# Designing a minibinder for an Oxalobacteraceae response regulator receiver domain

The target is a response regulator receiver domain-containing protein from Oxalobacteraceae.

Target sequence: MTQPAPLRVLFIDDDEFVLDCFLVMAKHSNPFWQVRAAPDHHAGLDIAGEFMPHVISTDVGQMPKPGLSFARSIRRDQQLKNIFLIAVTGWCDPASMGEIDNAGFDVHLTKPVEYKLFIQHIQACALVRSMLR

Starting binder sequence: QISKEEERGIYFIQLLELYAESGLLESEEQFLSYRKKGVAFYNYYSGDYDDEFDENYTDEEVKELEKELFEIAKDMLKILRQ

Computed backbone of the complex, before any changes:
């Protein structure tokens, strides 16, 4: 049995306080996780190419919902297409949920995000990775 | 759709809970004081008033509360990062 590589997690949100909370909460939950933050989807895509995260959590944003374009970009990139994508969204109507699914998100979480649930989804990804290696 | 202030209020309360679980609070009184402020801030922006526990804040009072909450949050984040 080989030791799994540390999980790499990227948080994207335009609110610096929210990012700081997510970073601290993730490192507290598992200090071996490598965590990065990006203030927008352009920076997030650049960081994804360099950091190669296993998990990206991103807000979807207000209309025109730039998180959807971001997810499509991830899924079209041969090196990034298998990243586990978590949408963090205030949109809960059926049409918006369909858009989120069609863009390639694996999970959506309704704002405000419960810390415990958020970490559980990230931990589940880490577990699946260790079992498949 | 929630406002940024509502969202920040919720994350403040969750950050406070993590800080308490980490054994970093000085007292239960400190926890209750910070939690009361966080809930008041959230309730002002959410419109989710509880007649028994909510106070009517003026806009000026909420601005001071927000400033105080973010100073508390900055201190908690700084310590949690150590």
């Amino acid at each position: 049995m080989t030791q799994p590589a540390p999980l790499r997690v990227l948080f994207i949100d335009d609110d610096e306080f929210v990012l700081d909370c997510f970073l601290v909460m993730a490192k507290h939950s598992n200090p071996f996780w490598q965590v990065r933050a990006a203030p927008d989807h352009h920076a997030g895509l650049d960081i994804a190419g360099e950091f190669m995260p296993h998990v990206i959590s991103t807000d979807v944003g207000q209309m025109p919902k730039p998180g959807l374009s971001f997810a499509r970009s991830i899924r079209r990139d041969q090196q990034l297409k298998n990243i586990f994508l978590i949408a963090v969204t205030g949109w809960c109507d059926p049409a918006s949920m369909g858009e989120i699914d069609n863009a390639g998100f694996d999970v959506h979480l309704t704002k405000p995000v419960e810390y415990k649930l958020f970490i559980q989804h990230i931990q589940a990804c880490a577990l699946v990775r260790s079992m498949l290696r | 759709q929630i406002s940024k202030e509502e969202e920040r209020g919720i994350y403040f309360i969750q950050l406070l809970e993590l800080y308490a679980e980490s054994g970093l609070l000085e007292s239960e009184e400190q926890f209750l004081s910070y939690r009361k402020k966080g809930v008041a801030f959230y309730n002002y922006y959410s419109g989710d008033y509880d007649d028994e526990f909510d106070e009517n804040y003026t806009d000026e009072e909420v601005k001071e509360l927000e400033k105080e909450l973010f100073e508390i949050a900055k201190d908690m984040l700084k310590i949690l990062r150590q």

All structures and binding effects described here come from computation, and none is an experimental finding.

## Round 1: Q14E, L15F and A73L

What do Q14E, L15F and A73L do to the starting binder?

The variant is predicted to bind more weakly, so the starting design remains the parent. Its placement on the target is uncertain, leaving only the old contacts as clues. In helix 1, binder Q14 hydrogen-bonds to the backbone of target V113 and Y115, and glutamate lacks its amide donor. The other substitutions add bulk near target F17, which may crowd it.

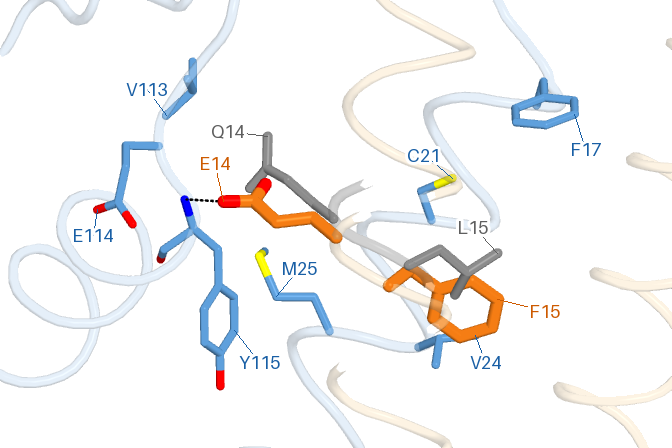
Q14E and L15F near target C21, M25, V113 and Y115, with old side chains gray, new ones orange and target residues blue. These views use one predicted model apiece and draw its polar contacts as dashes; the text goes by what most predictions agree on, which may be fewer bonds.

## Round 2: F70M and L77R

How does the binder respond to F70M and L77R in helix 3?

Predicted binding is tighter, and this design becomes the parent. Binder M70 reaches target F17, whereas phenylalanine had no consistent partner. Binder R77 gives up leucine's contact with target F17, keeps D20 and V24, and adds C21. Both new side chains are long and flexible, which may help them cover this surface.

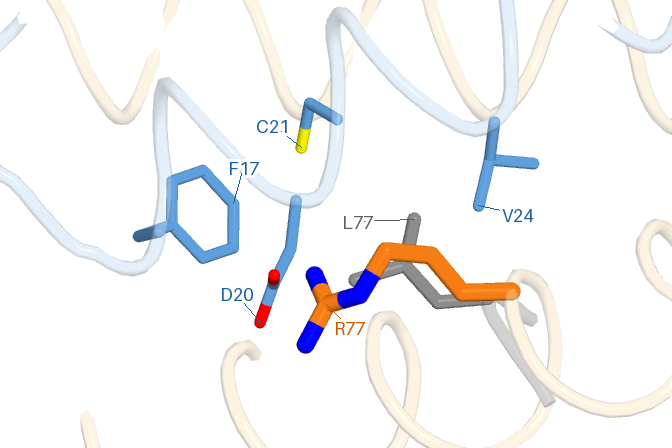
L77R beside target F17, D20, C21 and V24.

## Round 3: E7H and L18S

What follows from E7H and L18S in helix 1?

This design is predicted to bind much more weakly, with no reliable position on the target, and is dropped. The parent's E7 forms a salt bridge with target K111, though it also lies near the like-charged D13. Binder L18 rests against target M25 and H28, a contact that small, polar serine would struggle to maintain. Either substitution could be responsible.

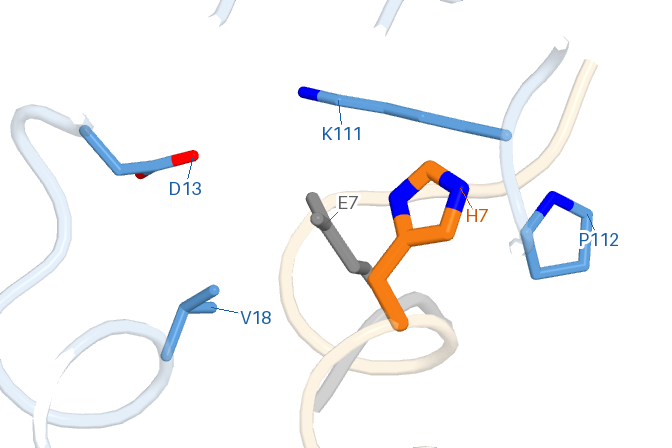
E7H among target D13, V18, K111 and P112.

## Round 4: M70N and R77A

What happens with M70N and R77A?

Much weaker binding is predicted, and the parent stays. Binder N70 only grazes target F17, while A77 retains target V24 but no longer reaches D20 or C21. Binder Q14 also loses side contacts with target E114 and Y115. Shortening both side chains probably leaves too much of the surface beneath helix 3 uncovered.

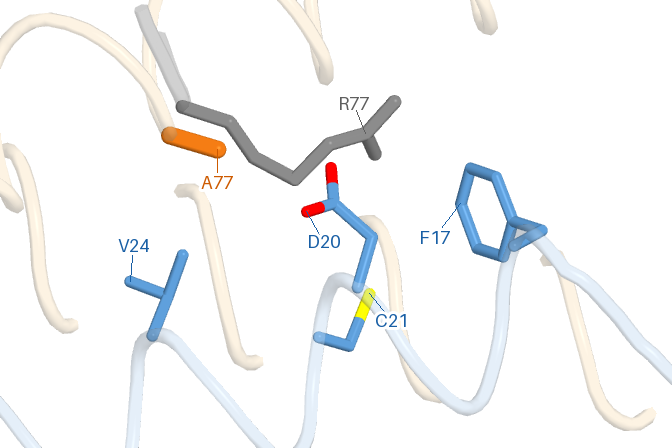
R77A opposite target F17, D20, C21 and V24.

## Round 5: I2V and R8F

How do I2V and R8F compare with the parent?

The pair is predicted to bind more weakly and is not kept. In the N-terminal loop, the shorter V2 still touches target P112 but loses K111. Binder F8 meets target F17, as arginine did, but cannot form the salt bridge to target D15. Arginine may suit this site because it serves both an aromatic and an acidic neighbor.

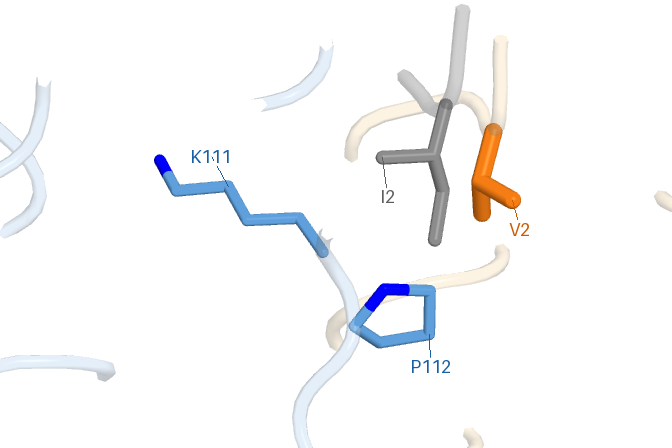
I2V next to target K111 and P112.

## Round 6: Q1H, R77F and I79K

Where do Q1H, R77F and I79K take the design?

It is predicted to bind much more tightly, and all three substitutions pass into the new parent. Binder F77 keeps target D20, C21 and V24 and adds F17, plausibly because its broad ring fits this largely nonpolar patch. Binder L15 and L18 gain contacts with target C21 and V24, respectively.

Binder H1 preserves a hydrogen bond to target Q62, and position 79 stays off the interface. The contacts point toward F77, although its effect is not isolated.

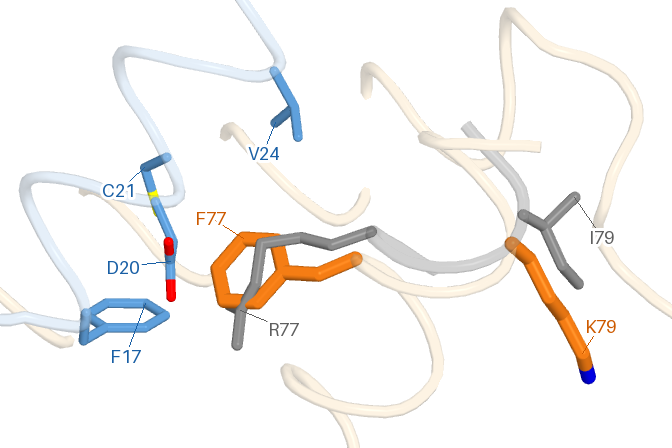
R77F and I79K, shown with target F17, D20, C21 and V24.

## Round 7: I2A, R8V and L80Y

What is the effect of I2A, R8V and L80Y together?

Predicted binding weakens sharply, so the parent is retained. Binder A2 loses target K111 and only brushes P112, and V8 gives up the salt bridge to target D15. Near the end of helix 3, Y80 extends beyond target V24 to K27 and H28, hydrogen-bonding with the latter. These additions apparently fail to offset the losses, or carry a cost of their own.

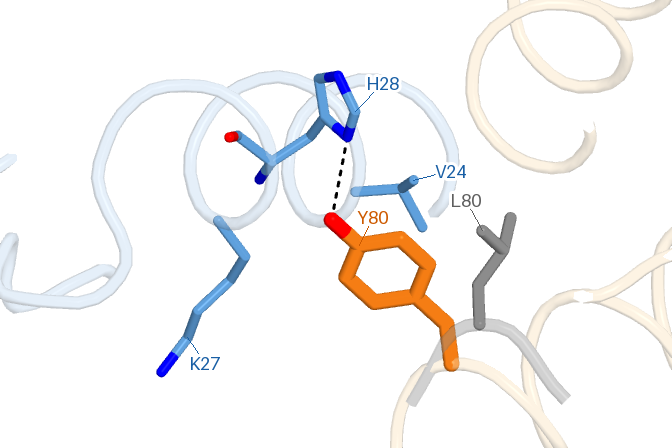
L80Y alongside target V24, K27 and H28.

## Round 8: E7L and I10A

How does helix 1 fare with E7L and I10A?

The variant is predicted to bind more tightly and takes over as parent. Binder L7 gives up the salt bridge to target K111 but lies against both K111 and P112, and the negative charge near target D13 is gone. Nonpolar contact and reduced repulsion may together outweigh the lost ion pair. Binder A10 still touches target P112 despite its smaller size, and it may also contribute.

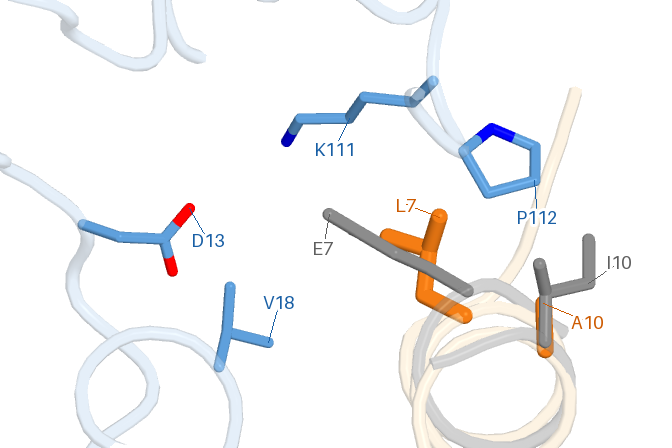
E7L and I10A near target D13, V18, K111 and P112.

## Round 9: S46T and F77L

What comes of S46T and F77L?

The prediction is weaker binding, and neither is adopted. Position 46, in helix 2, has no lasting contact with the target as either residue. Binder L77 keeps target F17, D20 and V24 but misses C21, and binder L18 loses target V24. The likelier cause is that leucine fills this patch less completely than phenylalanine.

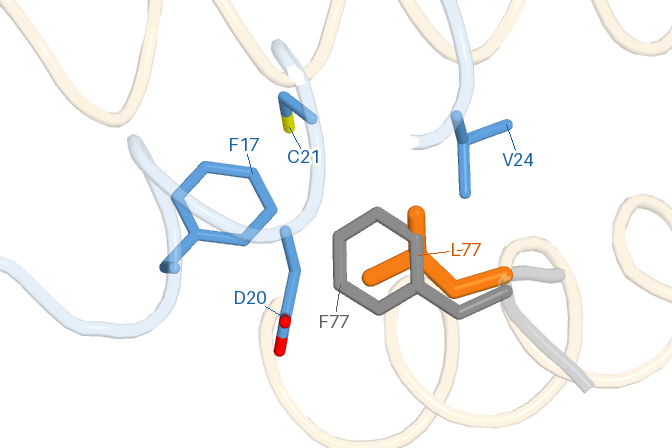
F77L facing target F17, D20, C21 and V24.

## Round 10: A10E, L18H and L80F

How does the design do with A10E, L18H and L80F?

It is predicted to bind far more weakly than the parent, which stands. Binder H18 keeps target M25 and Y115 but loses V24 and H28, suggesting that a polar ring fits here less well than leucine. Binder E10 places a charge against nonpolar target P112. F80 adds a contact with target H28, yet the combination still falls short.

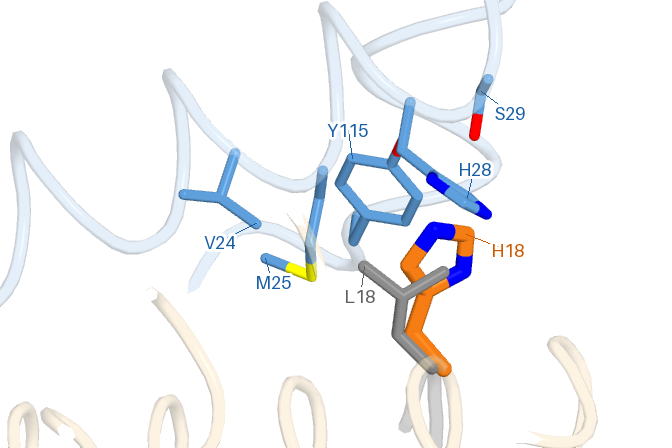
L18H among target V24, M25, H28 and Y115.

## Round 11: R8N and A10V

What changes with R8N and A10V?

Binding is expected to be weaker, so the parent is unchanged. Binder N8 still touches target F17, but a neutral hydrogen bond replaces the salt bridge to target D15. Binder K4 now pairs with that aspartate, apparently without making up the difference. Binder V10 adds bulk at target P112 and finds no new partner.

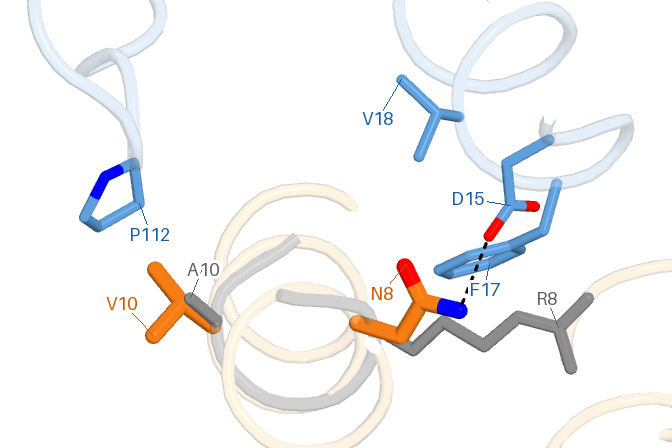
R8N and A10V with target D15, F17, V18 and P112.

## Round 12: Q14N and L15M

What do the conservative substitutions Q14N and L15M bring?

They give weaker predicted binding and are set aside. Binder N14 loses the hydrogen bonds to the backbone of target V113 and Y115, probably because asparagine is a carbon shorter than glutamine. Binder M15 keeps target C21 and adds V24, but neighboring L18 loses its hold on target V24 and M25.

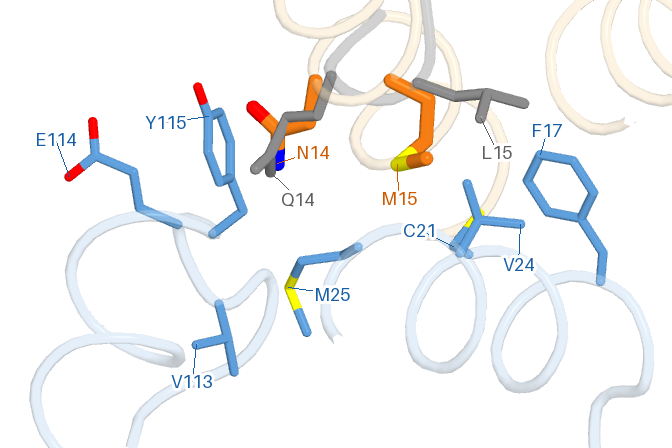
Q14N and L15M near target C21, V24, V113 and Y115.

## Round 13: A73G and L80Y

What results from pairing A73G with L80Y?

This variant is predicted to bind more weakly and is not carried forward. Without alanine's methyl group, binder position 73 hardly reaches target F17, and glycine may also loosen the helix. Binder Y80 hydrogen-bonds to the backbone of target K27 and H28, while binder Y11 loses target F17 and L18 loses V24. Tyrosine's own effect cannot be separated from glycine's.

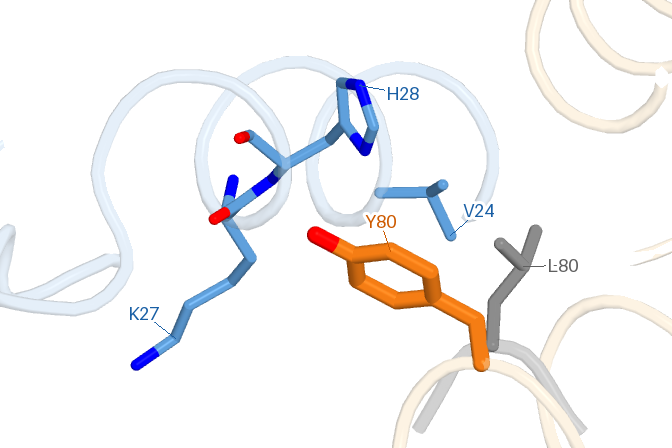
L80Y near target V24, K27 and H28.

## Round 14: K4Q, R8G and Y11M

How do K4Q, R8G and Y11M affect the binder?

Far weaker binding is predicted, the bound arrangement becomes uncertain, and the parent is kept. The parent's Y11 nestles among target F17, V18, F22, P112 and V113 and hydrogen-bonds to the V113 backbone. Methionine has neither its ring nor its hydroxyl. Glycine removes the side chain linking binder position 8 to target D15 and F17. These losses probably matter more than that of binder K4, which only skims target D15.

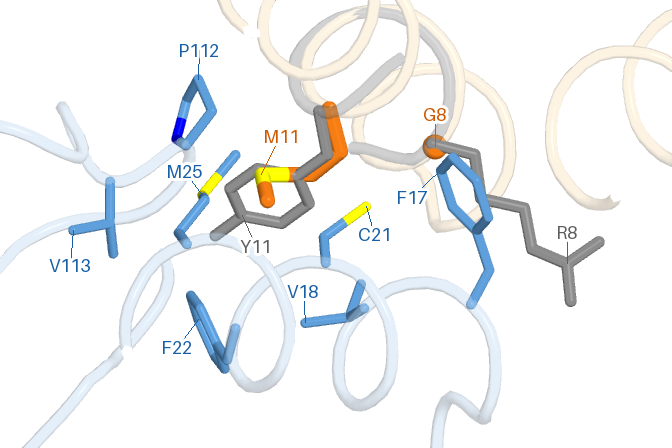
Y11M and R8G near target F17, V18, F22, P112 and V113.

## Round 15: A10R and A73Q

What happens when A10R and A73Q replace two alanines?

The design is predicted to bind much more weakly and is discarded. Binder R10 still touches target P112 and Q73 still touches target F17, so their own contacts do not explain the drop. However, binder Y11, L15 and L18 lose target F17, C21 and V24, respectively. The longer polar side chains may disturb the seating of helix 1.

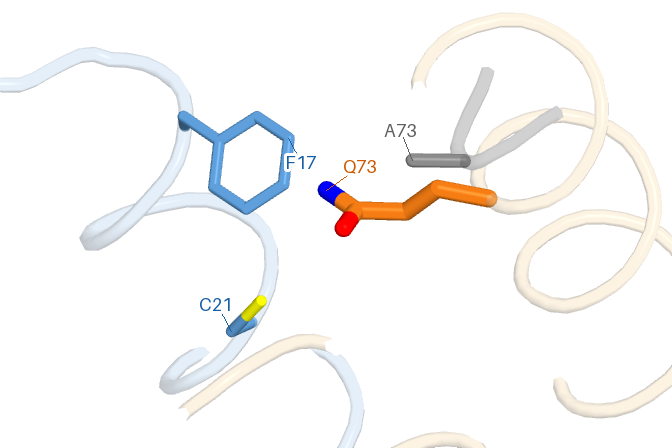
A73Q beside target F17 and C21.

## Round 16: M70E, F77L and L80Q

How does helix 3 fare with M70E, F77L and L80Q?

Predicted affinity falls steeply, and the parent is retained. Binder L77 shifts away from target F17, D20 and C21, touching L23 and V24 instead. Binder Q80 trades target V24 for H28, and E70 puts a charge against target F17. The salt bridge from binder R81 to target D20 also disappears, suggesting that the less hydrophobic helix sits differently.

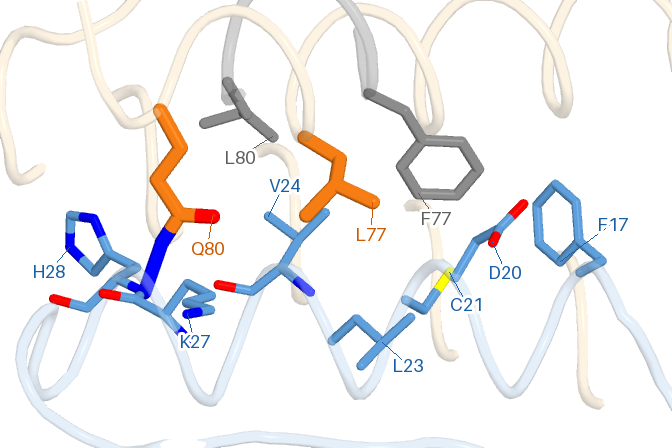
F77L and L80Q near target F17, D20, L23, V24 and H28.

## The final design

The best design is the one from round 8, carrying Q1H, E7L, I10A, F70M, L77F and I79K. It is predicted to bind much more tightly than the starting binder, and its interface is modelled with confidence.

Final sequence: HISKEELRGAYFIQLLELYAESGLLESEEQFLSYRKKGVAFYNYYSGDYDDEFDENYTDEEVKELEKELMEIAKDMFKKLRQ

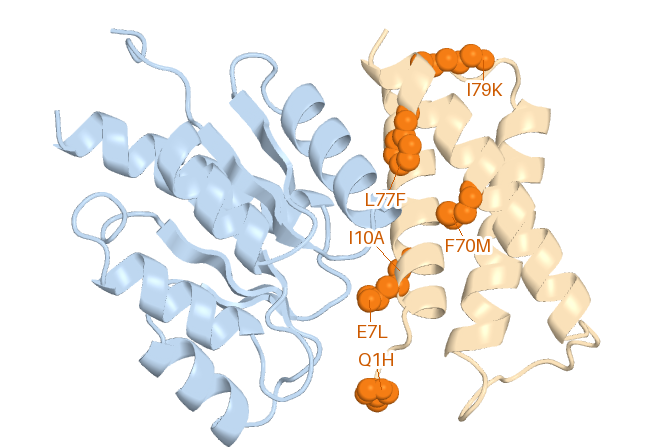
The final complex, with the target pale blue, the binder pale orange and side chains that differ from the start as orange spheres.

## What this target wants from a binder

The predictions favor nonpolar coverage of the target helix bearing F17, C21, V24 and M25 and of the loop around P112, supported by well-placed polar bonds. Because substitutions came in groups, each positional preference is an inference.

On binder helix 3, the clearest preference is for phenylalanine at 77, spanning target F17 to V24. M70 and a small A73 lie against target F17, while L80 covers V24 and R81 pairs with D20.

At the binder's N-terminus and along helix 1, the predictions favor aliphatic I2 and L7 against target K111 and P112, with a small A10 nearby. R8 supplies a positive charge for target D15, Y11 fills a hydrophobic site, and Q14 is long enough to bond with the target backbone. L15 and L18 extend the nonpolar surface from target C21 to H28.

The models disfavor designs that remove arginine from binder position 8, shorten 2 or 14, enlarge 10 or 73, or put polar residues at 18 or 70. Aromatic residues at 80 reach more of the target, but every variant containing one is predicted to bind more weakly than its parent, so extra contacts alone are a poor guide.